Changing a minibinder against a DUF5655 protein

The target was a DUF5655 domain-containing protein from Eubacteriales.

Target sequence: MSIEELMFFQGMPQMLPIYTTLLEQLTRRHPDITVKVSKTQISLRNRYVFAAVSLPWRKVKGWPTEYLLLTFGLSHHREHPRIVQAVEPYPNRWTHHVLLTHPNQVDQTILDWVEEAYQFALVK

Starting binder sequence: DEEEEEEYFSEYVLDLIEFIKDYLWMADDEEEFYYIAARLLEEFEDGEAVLAVIEFLYEEFFDD

This is the structural model for those sequences.
């Protein structure tokens, strides 16, 4: 855990345990994962960026006020009740968003989706 | 004047950042980033605001 990662959560430290749970599970499987901390997100990369997390900085109708937003990219549109938003920026590239509010929501469903995103980034 | 990052973004600009980020966050490299950015500029009437957001996101993704 870098100082930059810790600093990213300064404004909403209660979301940090969700991120650490996610990152620990992912790096256990794939030690090659690197992270880049920026103002708006922490991105996860193997060959390419395959996932990112971000904190709320504006209100979205129907969303909680506190969450960690998990974003992941697939070659197809995945539909699921936990995926609150999806967009196709260009053909065969789909952005998906999931809201996480507790560390126990980093479950096998989430890990399987991010694993799929990881594999997509390797071959695209 | 050159540091006029717009230290406090308007609600409109914040919404625009989130919307455009969905398109650009997983660009594989600068070439893909600019390809997608060009298409975004064609679709929005407020090209000046969109261009500013694109520049902000370029720095987010490609600058250290």

All structures, and all verdicts on whether a change strengthened, weakened or preserved binding, were computed rather than measured.

With I36Y engineered into the binder, the target was predicted to find it an essentially unchanged partner. I36, in the binder's second helix, rested against target Y90, and tyrosine did the same. Binder Y23 also reached that ring, while binder D22 and M26 lost packing against target H97 and W94, respectively. The larger side chain apparently offered no net advantage, and the starting design remained the running best.

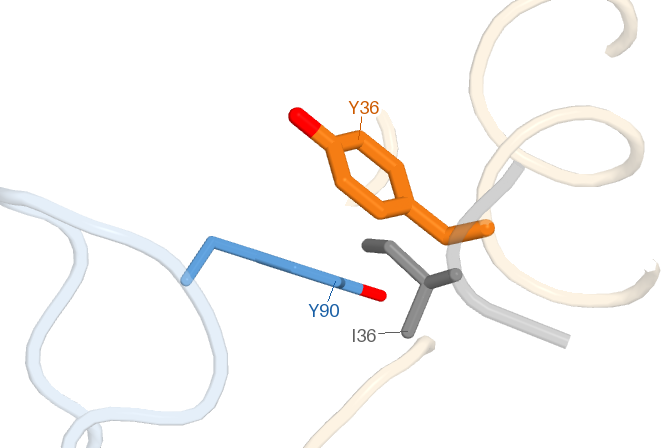
I36Y beside target Y90, with the old side chain in gray, the new one in orange and the target in blue. These views use one predicted model apiece and draw its polar contacts as dashes; the text follows the consensus of the predictions, so the two can differ.

The next design carried D28N, and predicted binding stayed close to that of the running best. From a binder loop, D28 lay against target Y48 and formed salt bridges with target R93 and K124. Asparagine gave up both bridges but still touched Y48, and it packed against and hydrogen-bonded to K124. A neutral polar group thus seemed sufficient here. The change was not kept.

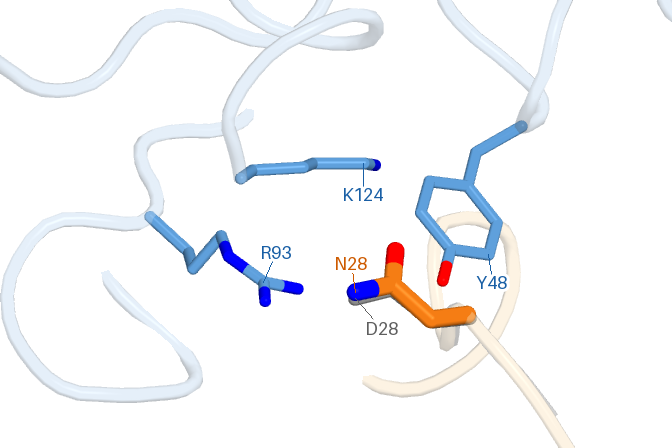
D28N with target Y48, R93 and K124.

Modelled binding after E60Y was far worse than that of the running best. E60, in the binder's third helix, nestled against the target loop of S38, K39 and T40, hydrogen-bonding to the S38 and T40 side chains and the K39 and T40 backbone. The tyrosine variant could not be placed reliably, so its contacts were unknown. A bulky ring probably could not replace a carboxylate that accepted several hydrogen bonds at once.

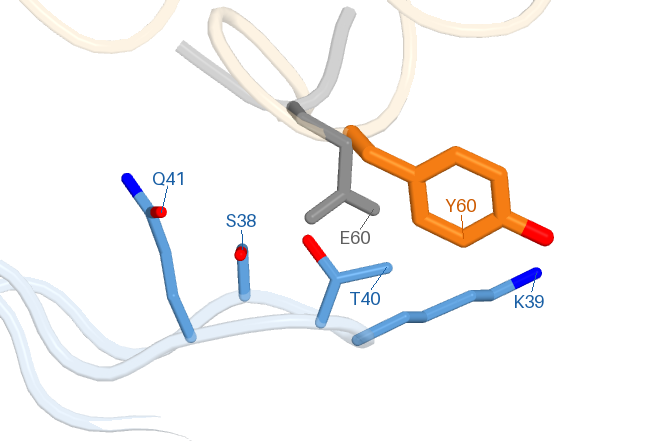
E60Y with target S38, K39, T40 and Q41.

Versus the running best, the D15N variant was predicted to be about as good a binder. In the binder's first helix, the salt bridge from D15 to target R58 became a hydrogen bond from asparagine. The negative charge appeared dispensable, but the running best stayed as it was.

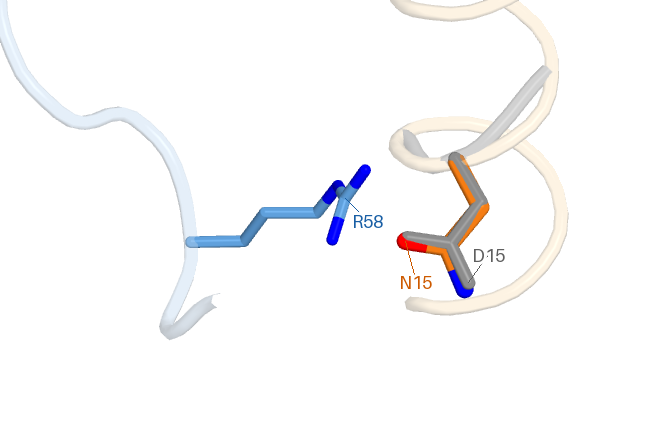
D15N beside target R58.

Building in F62Y left the binder about as tight a partner in the prediction. F62, in the binder's third helix, had no lasting contact with the target, and tyrosine only grazed target K36. The added hydroxyl presumably had little to work with, and it was not carried forward.

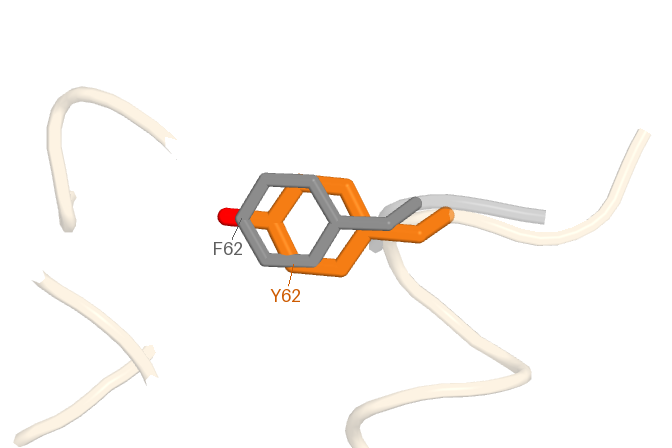
F62Y, with no target residue near enough to be drawn.

For E32W, computed binding deteriorated relative to the running best. E32, in the binder's second helix, made a hydrogen bond to target Y90 and a salt bridge to target R93. Tryptophan kept neither and simply leaned on R93. Elsewhere, binder K21 gained a hydrogen bond to target Q41, and binder M26 lost contact with target W94. Aromatic packing seemed a poor exchange for the polar interactions.

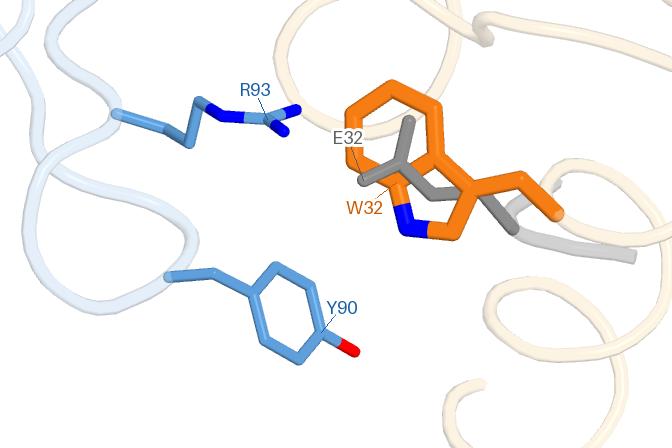
E32W with target Y90 and R93.

Predicted binding after E32D was worse than that of the running best. Aspartate preserved the charge but, being a methylene shorter, scarcely reached target Y90 and R93. Binder M26 again lost target W94. Together, the two changes at this position suggested a need for both a carboxylate and the length to deliver it.

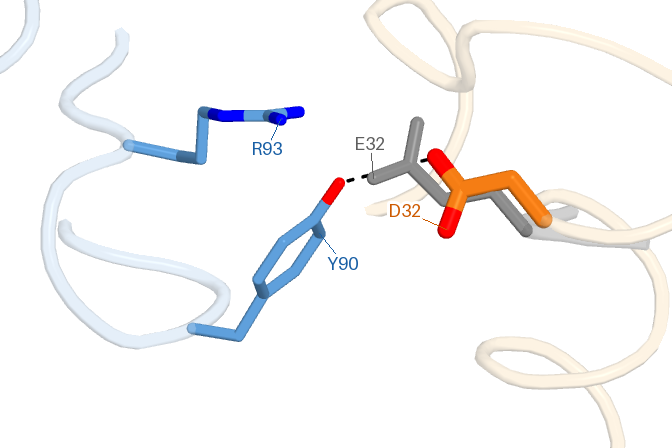
E32D with target Y90 and R93.

Against the running best, the M26K variant was expected to be a much weaker binder. M26, in the loop after the binder's first helix, lay against target G73, R93 and W94. No trustworthy arrangement emerged with lysine. Although similarly long and flexible, lysine carries a charge that is costly to remove from water, and it may also have been repelled by R93.

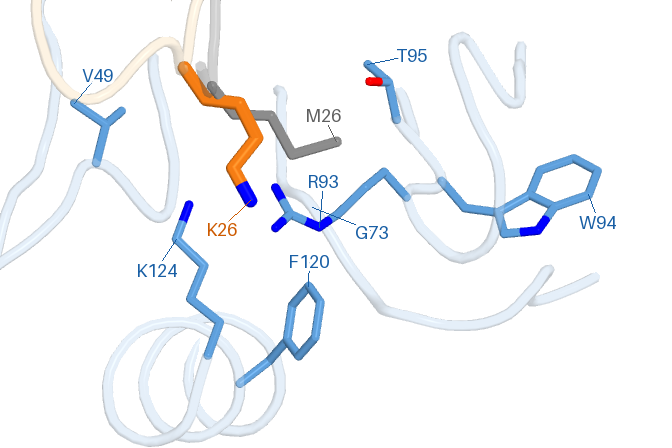
M26K with target V49, G73, R93, W94, T95, F120 and K124.

With D63I introduced, the target was predicted to hold the binder about as tightly as before. D63, in the binder's tail, hydrogen-bonded to target K36 through its backbone, and isoleucine kept that bond. A main-chain contact can survive a drastic swap of side chains, which probably explained the tolerance. The change was not adopted.

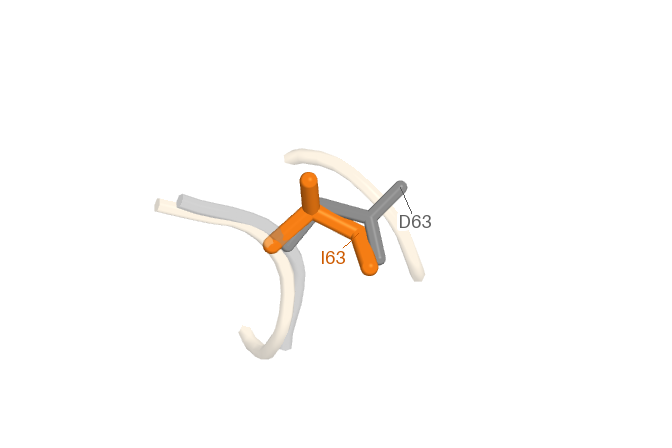
D63I, with no target residue close enough to be shown.

For W25Q, predicted binding improved relative to the running best. W25, at the end of the binder's first helix, had covered target strand residues V49, F50, A51, A52, T71, F72, G73 and T95, with a hydrogen bond to T95. Glutamine packed only against T71 and hydrogen-bonded to target Q41.

The neighbours adjusted too. Binder K21 gained packing against target T40 and a hydrogen bond to target S54, binder M26 traded target G73 and R93 for V49, and the backbone of binder D22 lost its bond to target T95. Despite its extensive contacts, tryptophan may have kept the surrounding residues from settling well. This design became the running best.

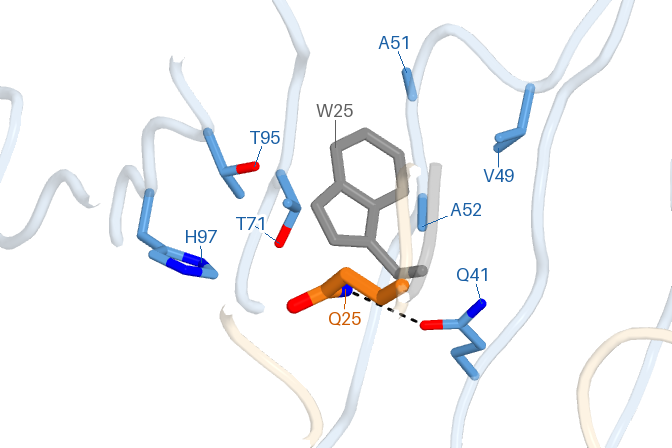
W25Q with target Q41, V49, A51, A52, T71, T95 and H97.

Computed binding after L14A+F61R was worse than that of the running best. In the binder's first helix, alanine still touched target W57, as leucine had. In the third, F61 had rested on target Q41, whereas arginine made a backbone hydrogen bond to target K36. Binder D22 gained target V87, but binder K21 lost its packing against target T40 and Q41 and its bond to target S54. Reduced hydrophobic surface was a plausible cause, though neither change could be blamed alone.

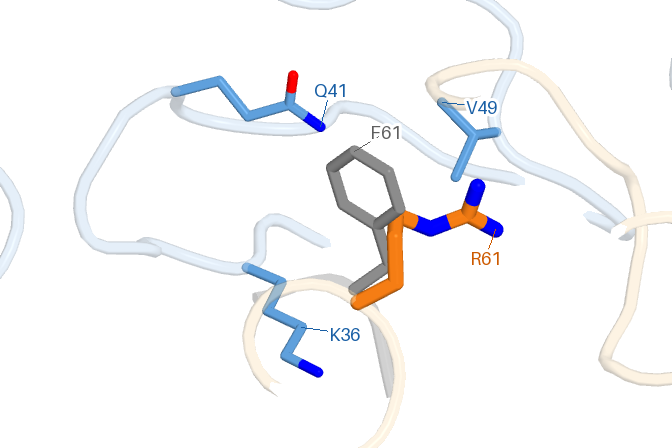
F61R with target K36, Q41 and V49.

Versus the running best, the M26Q+D64Y variant was predicted to be by far the weaker binder. Binder M26 had been sitting against target V49, F50, T71, F72 and T95, while the binder's terminal D64 only brushed target K36. The variant gave no dependable bound structure. A polar amide on that largely nonpolar patch was the likelier culprit, in keeping with M26K, but the two changes were not separated.

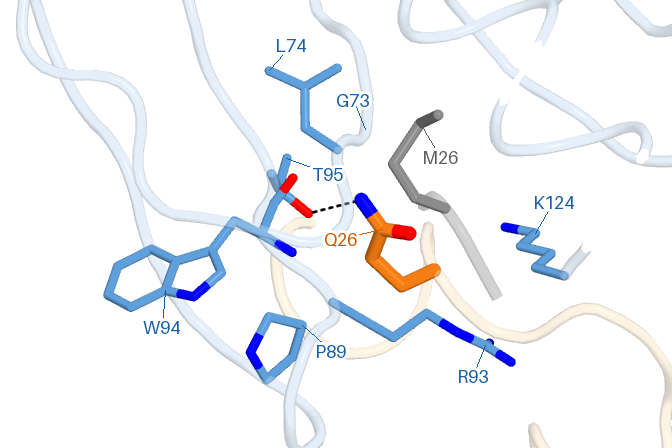
M26Q with target G73, L74, P89, R93, W94, T95 and K124.

With E60D engineered into the binder, the target was predicted to find it a tighter partner. Aspartate reproduced glutamate's packing and hydrogen bonds at target S38, K39 and T40. The gains lay elsewhere: binder D22 hydrogen-bonded to target Q85 and touched target V87, and binder E32 hydrogen-bonded to target Y90. Holding the same loop with a shorter side chain may have seated the whole binder better. E60D joined W25Q in the running best.

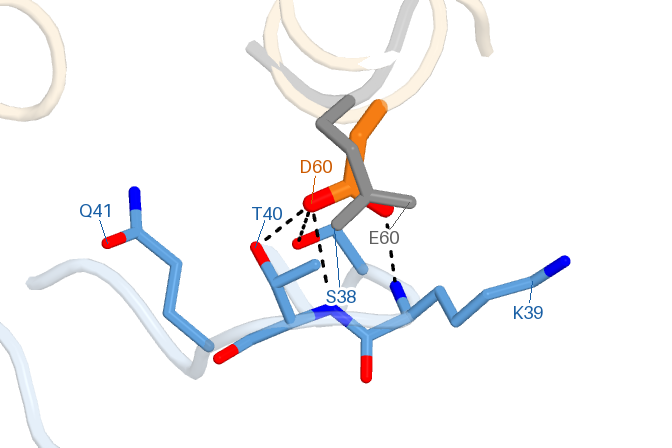
E60D with target S38, K39, T40 and Q41.

For L14I+D15A, modelled binding improved relative to the running best. In the binder's first helix, isoleucine retained leucine's contacts with target W57 and R58, while alanine stayed against R58 without the salt bridge. Binder F9 and F56 both gained contact with W57, so better hydrophobic packing around that ring may have been responsible. Neither change was tested alone, and both were carried forward.

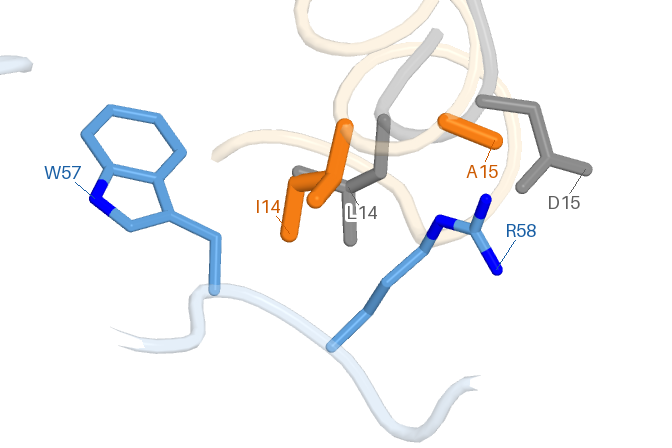
L14I+D15A with target W57 and R58.

Predicted binding after M26W was far worse than that of the running best. Methionine had touched target V49, A51, T71, F72 and T95. Tryptophan covered much the same patch, added target F50 and G73, and hydrogen-bonded to T95, which binder D22 now touched as well. Binder K21, however, lost its packing on target T40 and its bonds to the T40 backbone and target S54, bonding instead to the T40 side chain and target Q41. The rigid ring may have forced its neighbours into a poorer fit.

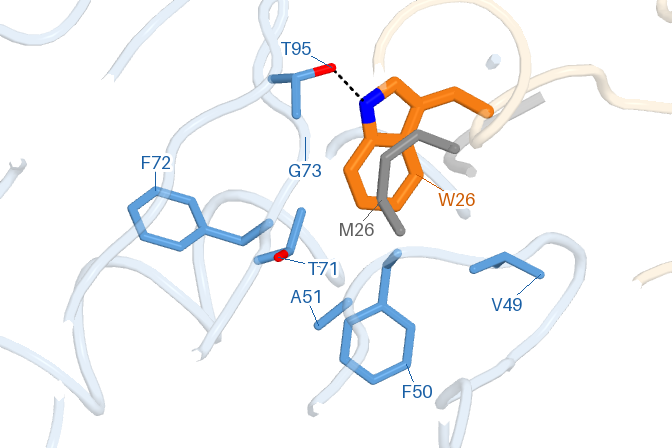
M26W with target V49, F50, A51, T71, F72, G73 and T95.

Compared with the running best, the E2I+Q25F variant was expected to be a much weaker binder. Binder position 2 made no persistent target contact in either form. At position 25, phenylalanine replaced the hydrogen bond to target Q41 with packing across target Q41, V49, A51, A52, T71, F72 and T95. Binder M26 lost A51 and T71, and binder K21 lost its bond to target S54. As with W25, a ring here seemed to compete with methionine for space, although a contribution from E2I could not be excluded.

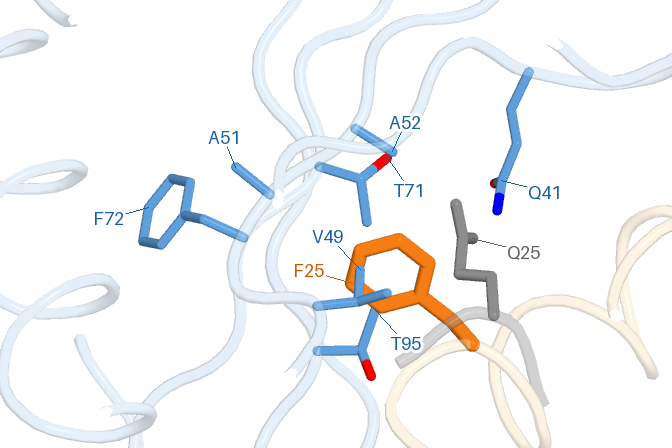
Q25F with target Q41, V49, A51, A52, T71, F72 and T95.

The best design overall carried L14I+D15A+W25Q+E60D. It was predicted to bind far better than the starting design, and its interface was modelled with confidence.

Final binder sequence: DEEEEEEYFSEYVIALIEFIKDYLQMADDEEEFYYIAARLLEEFEDGEAVLAVIEFLYEDFFDD

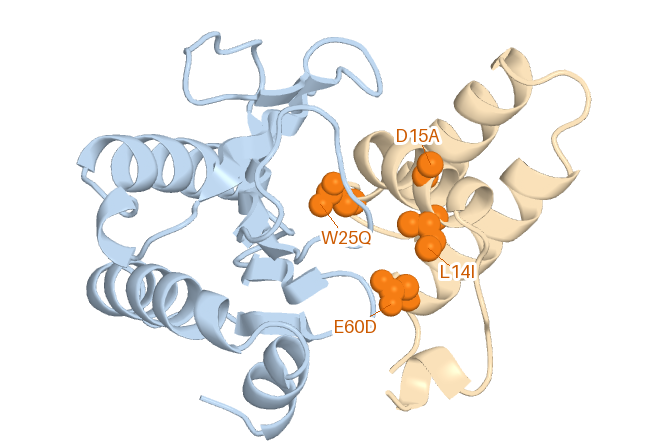
The whole final complex, with the target in pale blue, the binder in pale orange and the side chains that differ from the start as orange spheres.

At the target's strands, the predictions favored fit over bulk. They preferred a flexible, nonpolar methionine at binder position 26, against target V49, A51, T71, F72 and T95, beside a glutamine at 25 that hydrogen-bonded to target Q41. This pairing seemed to let binder K21 reach target S54. They also favored two carboxylates of different lengths: aspartate at binder position 60 for the target's S38 to T40 loop, and glutamate at 32 for target Y90 and R93. Near target W57 and R58, they preferred the nonpolar binder pair I14 and A15.

Binder positions 28, 36, 62 and 63 tolerated the changes tried, without benefit. The predictions argued against lysine or tryptophan at 26, tyrosine at 60, aspartate or tryptophan at 32, and tryptophan at 25. Less certainly, because they came in pairs with other changes, they also argued against phenylalanine at 25 and glutamine at 26.